Biochemist: The site includes an arginine just one residue from the end of the chain. What protein is this, and where do we start?

Structural biologist: It is a bacterial DUF4315 family protein, possibly just one domain of it, and the binder is an antibody Fv. Every structure and every verdict on binding here comes from computation, not experiment.

Biochemist: Then here are the sequences, numbered sequentially along each chain rather than by an antibody scheme.

Target: MDTILKNYDDMRVMRMIKKELISCEANLEMLRKEYEEKDDQLLALGIKKEVTNRFVDEAEVGALTERLEALKKEILEIEEDKSKMASFNAYTRS

Starting Fv: VH: QVQLQESGPGLVKPSETLSLTCSISGVSDDFPEWSWIRQSPGKGLEWIGYILYSGSTKYNPSLKSRLTISVDTSKNQFSLKITSVTAADTAVYYCASSDPSSLIPFIYWGQGTPVTVSS VL: EIVLTQSPATLSVSPGGRASLSCRASQSIDDVLSWYQQKPGQAPRLVIYGASFRATDISPRFSGSRSGTDFNLTISRMQSGDFAVYFCQQDDDYPYTFGQGTKLEIK

This is the structural model for those sequences.
Amino acid sequence: MDTILKNYDDMRVMRMIKKELISCEANLEMLRKEYEEKDDQLLALGIKKEVTNRFVDEAEVGALTERLEALKKEILEIEEDKSKMASFNAYTRS
Amino acid sequence: QVQLQESGPGLVKPSETLSLTCSISGVSDDFPEWSWIRQSPGKGLEWIGYILYSGSTKYNPSLKSRLTISVDTSKNQFSLKITSVTAADTAVYYCASSDPSSLIPFIYWGQGTPVTVSS
Amino acid sequence: EIVLTQSPATLSVSPGGRASLSCRASQSIDDVLSWYQQKPGQAPRLVIYGASFRATDISPRFSGSRSGTDFNLTISRMQSGDFAVYFCQQDDDYPYTFGQGTKLEIK
């Protein structure tokens, strides 16, 4: 058996992919919101440090930076998966 | 920006064939779903069928025996034919397509073309 | 074939008010439902997809929700451009089907 999907009816596969695409959109919305929130927090720390010349918690800066990079990566992976599923579903229905 | 434009005769005699063309322009994905949809006061919005770039079709069972949808990929056009038309086929006809990246049907619409079936 | 039943057929709302439109599916369609706005002489315009996601350039005054097979479109702080006919549409199974529409008019 070369692939799992050959054991499933094409209609069932296409309907499941539609549901997965909707789920991807929900996940992207959540992740993009977190990215914006964390990015604002990092900006606020940058202003505190570099404009008002006050001490900032460098561990917090590092954690925010690391989280933002992880979020960007996860968003890109979901966007790629979304694109692949959309193309597969359209092509398979032929 | 995908744009769709319907064209064809606005008046068709009963028992003859209704024939429409949709021209597609703008940035397009490899595999959109291209649909015909019609709207009449009596039946509201009714999905007629779709065609994929491959030429594969799906038809509304209520019209299936009278329908042909075809595509000319060299011209980025797809067409609708309904044979043996009656007054019940009088409607505004729309072409529409999905967003290629998400399979959300009917995000792009033509402006619609009215077709009257009358002697 | 999946029947989408919209209610009410006509809804009168004062400008600045809140509208709630209902669409019920005859069987489970998960979240595979869209809402369209249509003004006289125009093609339908996508407002909501996936039951709850706003289409591009749609005001956050529009929101969609699902409870089982019951779907709602809510429009807050009604503006003149929001008075139109609204259709729900499913693409979970063939044939794709539309609701009969709800006309949203000035009270």
């Amino acid at each position: 058996m070369d692939t799992i999907l050959k054991n499933y009816d094409d209609m069932r596969v296409m309907r499941m992919i539609k549901k997965e695409l909707i789920s991807c959109e929900a996940n992207l919305e959540m992740l993009r919101k977190e990215y914006e929130e964390k990015d604002d927090q990092l900006l606020a720390l940058g202003i505190k440090k570099e404009v008002t010349n006050r001490f900032v918690d460098e561990a917090e800066v590092g954690a925010l930076t690391e989280r933002l990079e992880a979020l960007k990566k996860e968003i890109l992976e979901i966007e790629e998966d979304k694109s692949k599923m959309a193309s597969f579903n359209a092509y398979t229905r032929s | 920006q995908v744009q769709l434009q319907e064209s064809g005769p606005g008046l068709v005699k009963p028992s003859e064939t209704l024939s429409l063309t949709c021209s597609i322009s703008g940035v397009s994905d490899d595999f959109p779903e291209w649909s015909w949809i019609r709207q009449s006061p009596g039946k509201g919005l009714e999905w007629i069928g779709y065609i994929l770039y491959s030429g594969s079709t799906k038809y509304n069972p209520s019209l299936k025996s009278r329908l042909t949808i075809s595509v000319d990929t060299s011209k980025n056009q797809f067409s609708l034919k309904i044979t043996s038309v009656t007054a019940a086929d009088t409607a505004v006809y729309y072409c529409a397509s999905s967003d290629p990246s998400s399979l959300i049907p009917f995000i792009y619409w033509g402006q619609g073309t009215p077709v009257t079936v009358s002697s | 074939e999946i029947v989408l039943t919209q209610s009410p057929a006509t809804l009168s709302v004062s400008p600045g008010g809140r509208a709630s439109l209902s669409c019920r599916a005859s069987q489970s369609i998960d979240d595979v439902l869209s809402w369209y706005q249509q003004k006289p002489g125009q093609a339908p315009r996508l407002v909501i997809y996936g039951a709850s996601f706003r289409a591009t350039d749609i005001s956050p005054r529009f929101s969609g929700s699902r409870s089982g097979t019951d779907f709602n479109l809510t429009i807050s702080r009604m503006q003149s451009g929001d008075f139109a006919v609204y259709f729900c549409q499913q693409d979970d199974d063939y044939p794709y089907t539309f609701g009969q529409g709800t006309k949203l008019e000035i009270k």

How do they meet?

Structural biologist: That arginine, the target's Arg93, forms a salt bridge with heavy-chain Glu33. The light chain faces a helical stretch, where its Asp91, Asp92 and Asp93 pair with the target's Lys18 and Arg15, and its Tyr49 hydrogen-bonds to the target's Glu25. Each variant is compared with the parent, the best design so far.

Biochemist: What happens with heavy-chain L52Y in CDR-H2 and P100S in CDR-H3?

Structural biologist: The variant comes out ahead in the prediction and becomes the parent. Leu52 rests against the target's Arg93, while tyrosine reaches Ala90 too, plausibly because its ring offers a broader surface. Position 100 only grazes the target's Ala86 either way. The replacements arrive together, so neither can claim the gain yet.

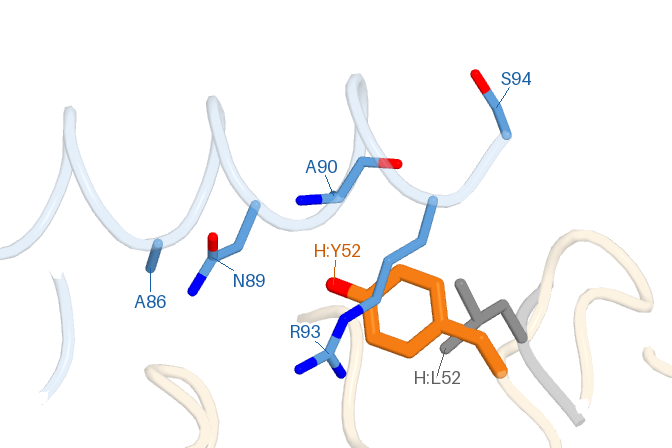
Heavy-chain L52Y near the target's Ala90 and Arg93, with the old side chain gray, the new one orange and target residues blue. These views use one predicted model apiece and draw its polar contacts as dashes; the text follows the consensus of the predictions, so the two can differ.

Biochemist: And heavy-chain L103P in CDR-H3 with light-chain D91S in CDR-L3?

Structural biologist: That scores below the parent. Proline keeps leucine's contact with the target's Leu21 and Ile22 but trades Glu25 for Lys18. Serine gives up Asp91's salt bridge and backbone hydrogen bond to the target's Lys18, and the pose shifts. Leaving that lysine without its acid may be the cost, though proline could contribute.

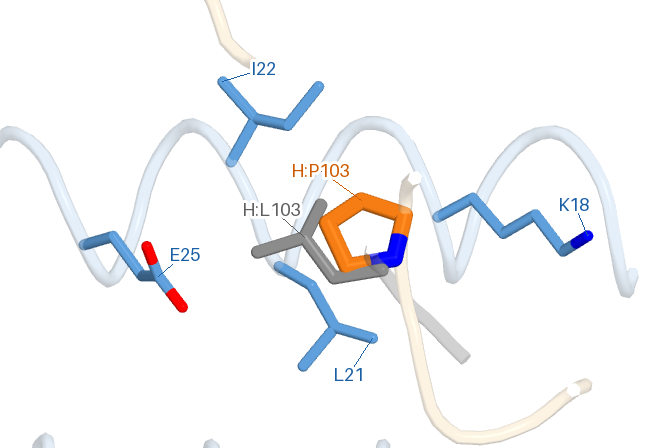
Heavy-chain L103P beside the target's Lys18, Leu21, Ile22 and Glu25.

Biochemist: What about Y53F in CDR-H2 with S100L, both heavy-chain?

Structural biologist: The pair underperforms in silico. Both positions only brush the target before and after, so their own contacts explain little. Nearby, heavy-chain Glu33 loses the target's Arg93 and heavy-chain Tyr52 loses Ala90, suggesting an indirect disturbance.

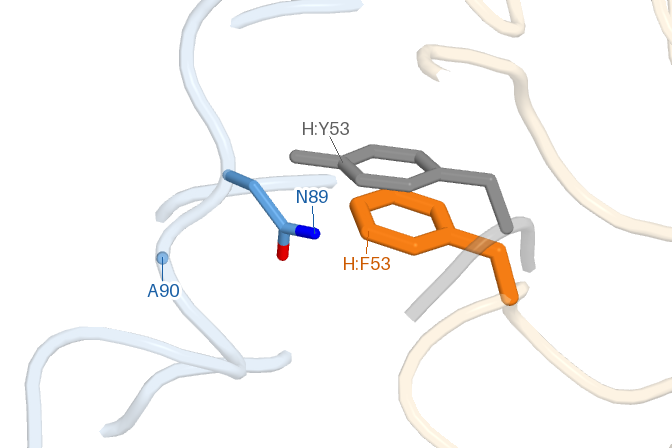
Heavy-chain Y53F near the target's Asn89 and Ala90.

Biochemist: How does light-chain Y96L, in CDR-L3, fare?

Structural biologist: It is expected to hurt. In this parent the tyrosine just skims the target's Lys18, and leucine makes no lasting contact. So small a loss hardly accounts for the result; perhaps the ring supports neighboring loops.

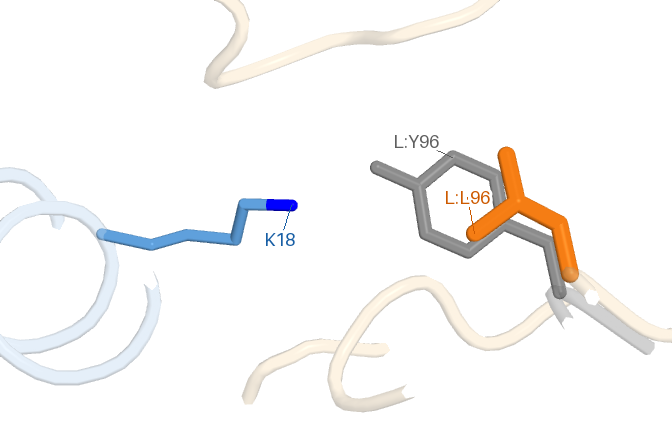
Light-chain Y96L and the target's Lys18.

Biochemist: And light-chain Y49D, in the framework?

Structural biologist: It comes out far behind in the prediction. Tyr49 lies against the target's Glu25 and hydrogen-bonds to it, whereas the aspartate variant cannot be placed reliably. Aspartate lacks tyrosine's reach and donor hydroxyl, and would probably repel the glutamate.

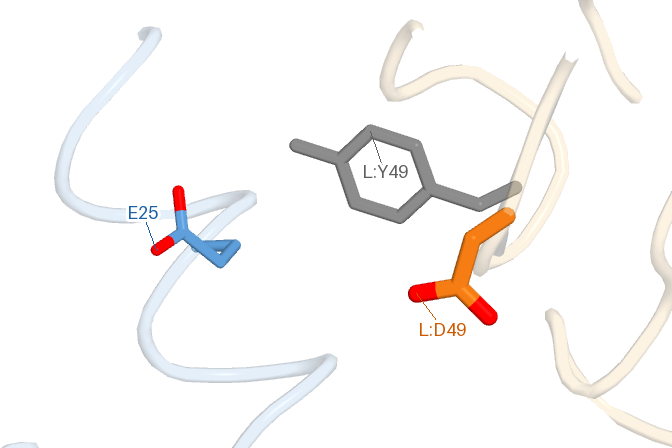
Light-chain Y49D and the target's Glu25.

Biochemist: What of heavy-chain S56E in CDR-H2 with light-chain G50D in CDR-L2?

Structural biologist: Together they score far below the parent. Ser56 has only glancing contact with the target's Arg93, as does Gly50 with Ile22, and the variant has no trustworthy pose. An acid at light-chain 50 might crowd the helix or repel the target's Glu25, but the replacements aren't tested separately.

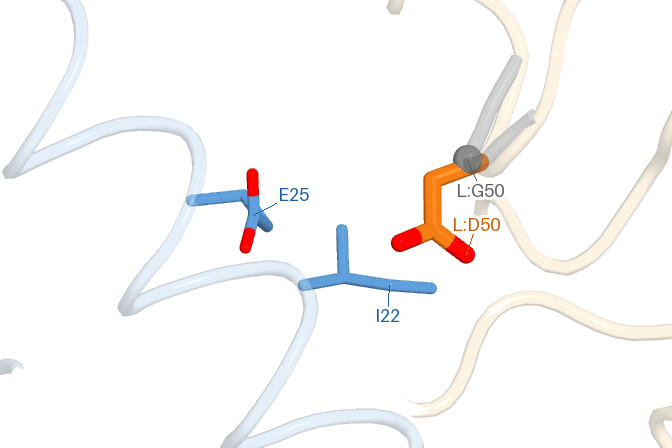
Light-chain G50D near the target's Ile22 and Glu25, with the variant laid onto the parent's pose.

Biochemist: Suppose the heavy chain takes P32G in CDR-H1 and S102G in CDR-H3.

Structural biologist: This variant outperforms the parent in silico, and both glycines carry forward. Gly32 grazes the target's Arg93, where proline had no stable contact, and position 102 still brushes Lys18 and Arg93. Heavy-chain Ser101 gains the target's Ala86, although heavy-chain Glu33 loses its salt bridge. The contacts offer no clear reason; glycine's flexibility may let the loops settle.

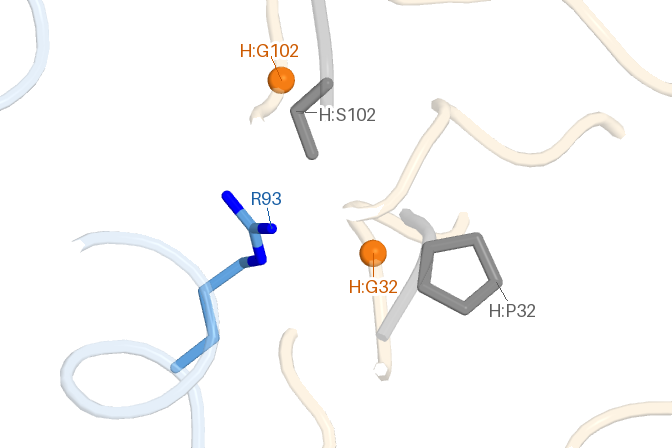
Heavy-chain P32G and S102G around the target's Arg93.

Biochemist: What comes of heavy-chain D99N in CDR-H3 with light-chain D31N in CDR-L1?

Structural biologist: They come out behind in the prediction. Asn99 loses aspartate's faint contact with the target's Arg93, while Asn31 still sits against Ile22. The target's Arg15 switches salt-bridge partners from light-chain Asp92 to Asp93. Removing negative charge near so many basic residues may be unfavorable, though I can't say which replacement matters.

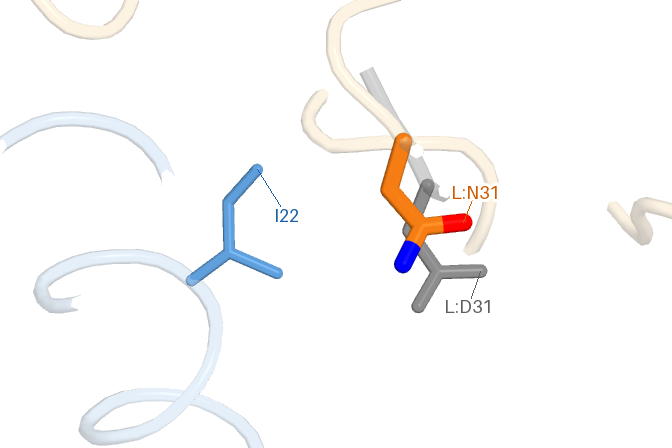
Light-chain D31N beside the target's Ile22.

Biochemist: Back at light-chain 96, what does Y96R do?

Structural biologist: It scores below the parent. Where tyrosine skims the target's Lys18, arginine brings positive charge close to both Lys18 and Arg93, and light-chain Asp91 loses its backbone hydrogen bond to that lysine. Repulsion is plausible, but neutral leucine also falls behind, so losing the ring may matter in itself.

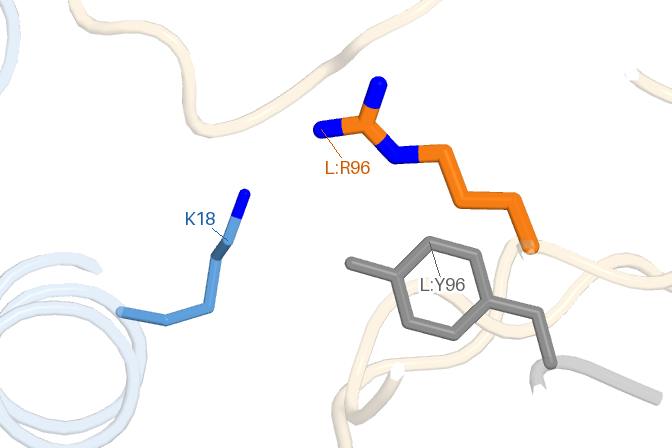
Light-chain Y96R and the target's Lys18.

Biochemist: And heavy-chain S54E, in CDR-H2?

Structural biologist: That replacement is expected to hurt. Ser54 shares a backbone-to-backbone hydrogen bond with the target's Arg93; glutamate leans on Ser94 instead. Heavy-chain Glu33 regains its salt bridge, yet that isn't enough. A small residue probably lets the backbones approach more closely.

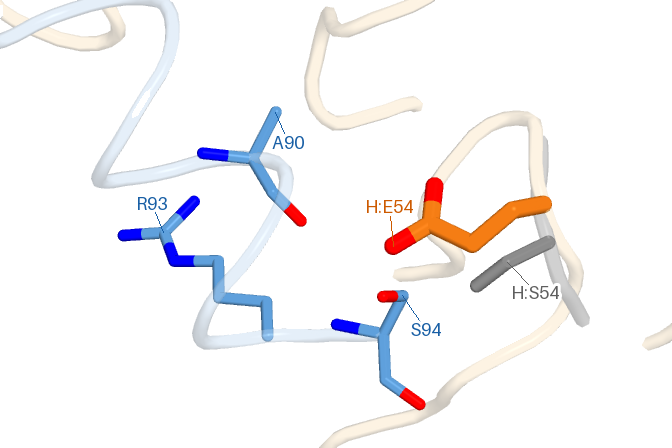
Heavy-chain S54E near the target's Ala90, Arg93 and Ser94, with the parent laid onto the new pose.

Biochemist: How about Y49W with D92P in CDR-L3, both light-chain?

Structural biologist: The combination underperforms badly in silico. Tryptophan still lies against the target's Glu25, but without tyrosine's hydrogen bond. Proline meets the target's Met14, Arg15 and Lys18, giving up Asp92's salt bridges to Arg15 and Lys19 and its backbone hydrogen bond to Arg15. The pose shifts. Nonpolar contact seems a poor substitute here, though either replacement could be responsible.

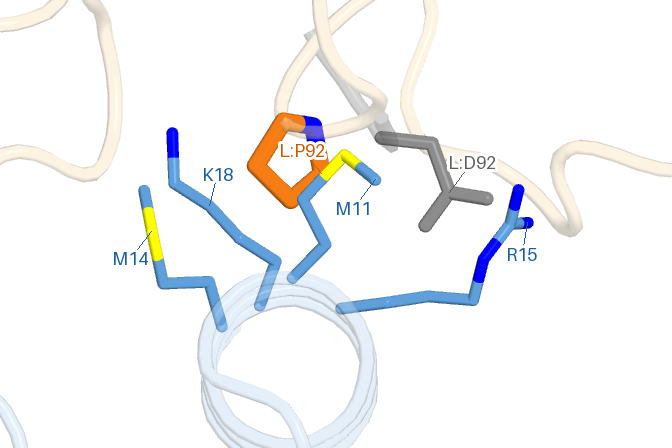
Light-chain D92P near the target's Met11, Met14, Arg15 and Lys18, with the parent laid onto the new pose.

Biochemist: What does light-chain V32F, in CDR-L1, do?

Structural biologist: It scores above the parent and is kept. Valine touches the target's Lys18 and Lys19; phenylalanine extends to Arg15 and Ile22 as well. Lysine and arginine have long hydrocarbon stems, and covering these along with the isoleucine likely explains the gain. Light-chain Asp92 loses its salt bridge to Lys19, while heavy-chain Tyr53 gains a backbone hydrogen bond with the target's Arg93.

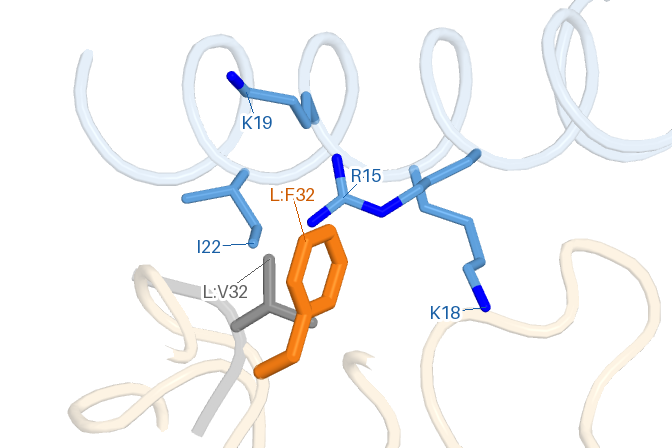
Light-chain V32F among the target's Arg15, Lys18, Lys19 and Ile22.

Biochemist: What if light-chain Y49W is paired with light-chain D92E?

Structural biologist: The variant comes out far behind in the prediction. Tryptophan again touches the target's Glu25 without hydrogen-bonding to it. Glu92 keeps the charge but exchanges the salt bridge to the target's Arg15 for a backbone hydrogen bond. Heavy-chain Phe31 and Tyr53 also lose their bonds to Arg93. Tryptophan is common to both pairings, but position 92 changes each time too.

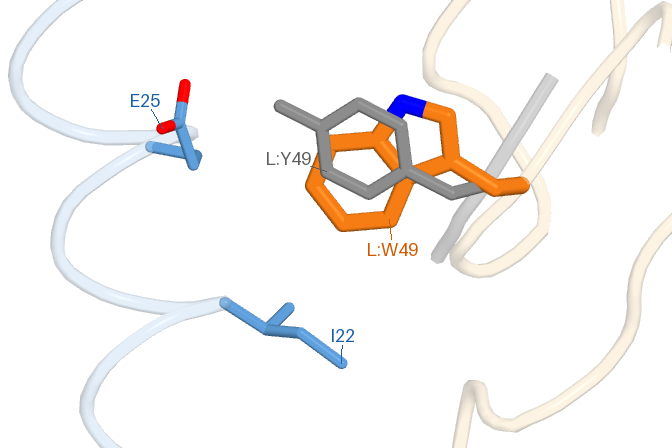
Light-chain Y49W near the target's Ile22 and Glu25.

Biochemist: And heavy-chain G32L with light-chain F53N in CDR-L2?

Structural biologist: They are expected to hurt considerably. Leu32 loses glycine's light touch on the target's Arg93. Phe53 covers the target's Glu25 and Ala26, while asparagine instead hydrogen-bonds to the backbone of Ile22. Lost aromatic cover or a crowded CDR-H1 could each explain it.

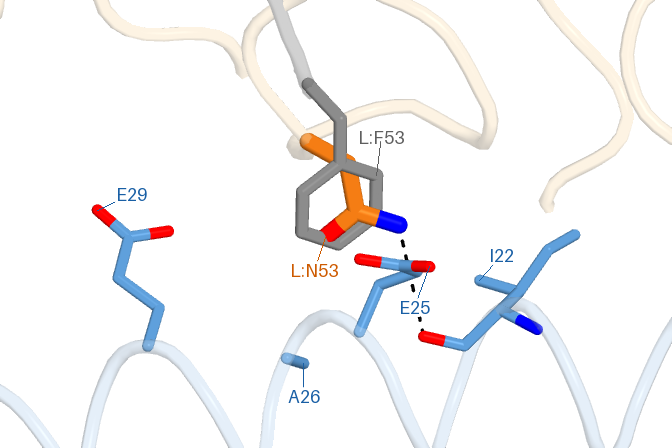
Light-chain F53N near the target's Ile22, Glu25, Ala26 and Glu29.

Biochemist: What about light-chain Y49K?

Structural biologist: It scores far below the parent. Despite its complementary charge, lysine scarcely meets the target's Glu25, and tyrosine's hydrogen bond is gone. Heavy-chain Phe31 and Tyr53 again let go of Arg93. Taken with aspartate and tryptophan, this suggests the position needs a hydroxyl held in place by a ring.

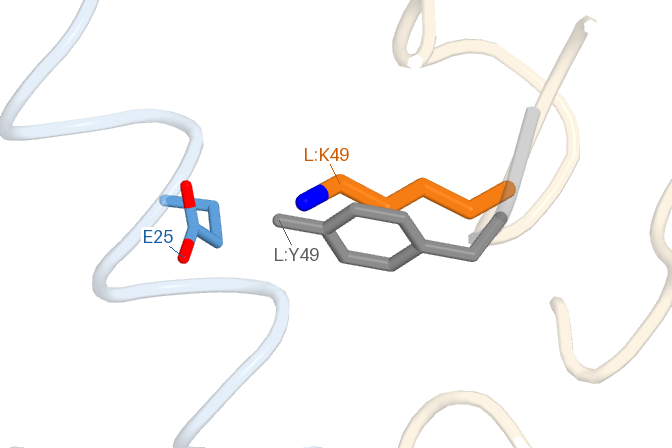
Light-chain Y49K and the target's Glu25.

Biochemist: How do heavy-chain Y53W and S54H fare together?

Structural biologist: They underperform by a wide margin in silico. Tyr53 and Ser54 both hydrogen-bond to the backbone of the target's Arg93, and Tyr53 rests on Ser94. Neither new residue keeps a stable contact, and heavy-chain Phe31, Ser100 and Ser101 lose hydrogen bonds too. The larger rings may not fit against the target's tail.

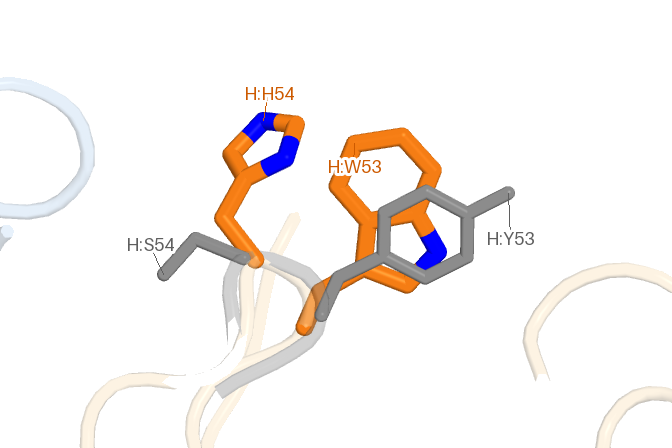
Heavy-chain Y53W and S54H, with the parent laid onto the new pose and no target residue close enough to draw.

Biochemist: And heavy-chain Y52L, which restores the starting residue?

Structural biologist: It comes out far behind in the prediction. Leucine still touches the target's Arg93, as tyrosine does, but heavy-chain Tyr53 and Ser101 lose their backbone hydrogen bonds to it. This isolates Tyr52 as valuable in the present parent, perhaps because its ring holds the arginine where its neighbors can reach it.

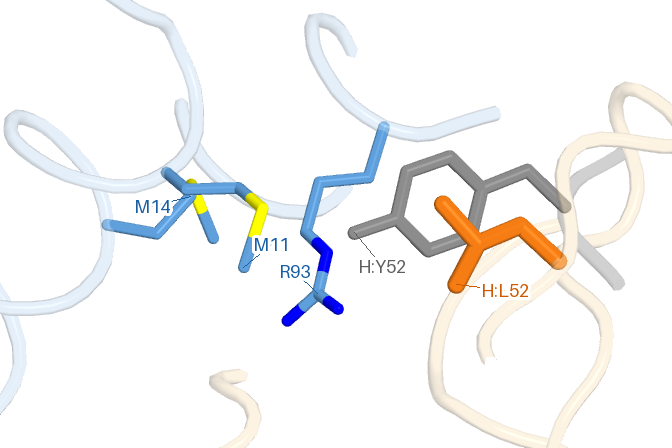
Heavy-chain Y52L with the target's Met11, Met14 and Arg93.

Biochemist: Which design is best overall?

Structural biologist: The one carrying heavy-chain P32G, L52Y, P100S and S102G with light-chain V32F. It scores far above the start, though its predicted interface is only moderately confident.

Final Fv: VH: QVQLQESGPGLVKPSETLSLTCSISGVSDDFGEWSWIRQSPGKGLEWIGYIYYSGSTKYNPSLKSRLTISVDTSKNQFSLKITSVTAADTAVYYCASSDSSGLIPFIYWGQGTPVTVSS VL: EIVLTQSPATLSVSPGGRASLSCRASQSIDDFLSWYQQKPGQAPRLVIYGASFRATDISPRFSGSRSGTDFNLTISRMQSGDFAVYFCQQDDDYPYTFGQGTKLEIK

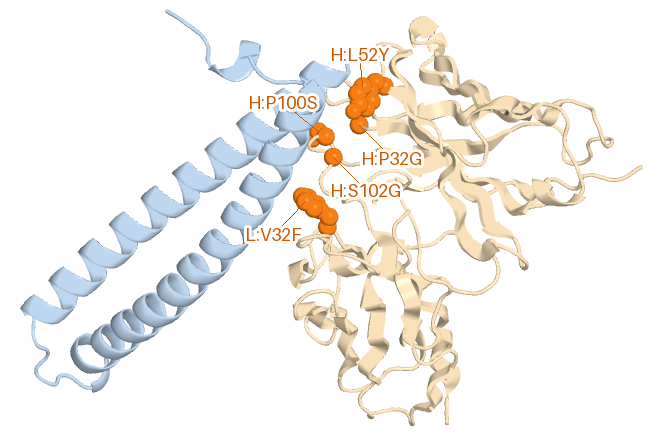
The final complex, with the target pale blue, the binder pale orange and side chains that differ from the start as orange spheres.

Biochemist: So what does this target want from a binder?

Structural biologist: Around its Arg93, the predictions favor tyrosine at heavy-chain 52 and backbone hydrogen bonds from heavy-chain 31, 53, 54, 100 and 101. That means keeping Tyr53 and a small Ser54, with glycines at 32 and 102 favored as a pair. A salt bridge from heavy-chain Glu33 appears dispensable.

Along the helix, they favor light-chain Phe32 across the target's Arg15, Lys18, Lys19 and Ile22, with light-chain aspartates at 30, 91 and 92 meeting the charges and heavy-chain Leu103 alongside. The target's Glu25 is best served by light-chain Tyr49, with light-chain Phe53 as cover.

They disfavor every replacement tried for light-chain Tyr49 and Tyr96, added bulk at heavy-chain 54, and variants that strip acids from the basic patch or add them beside the target's Glu25.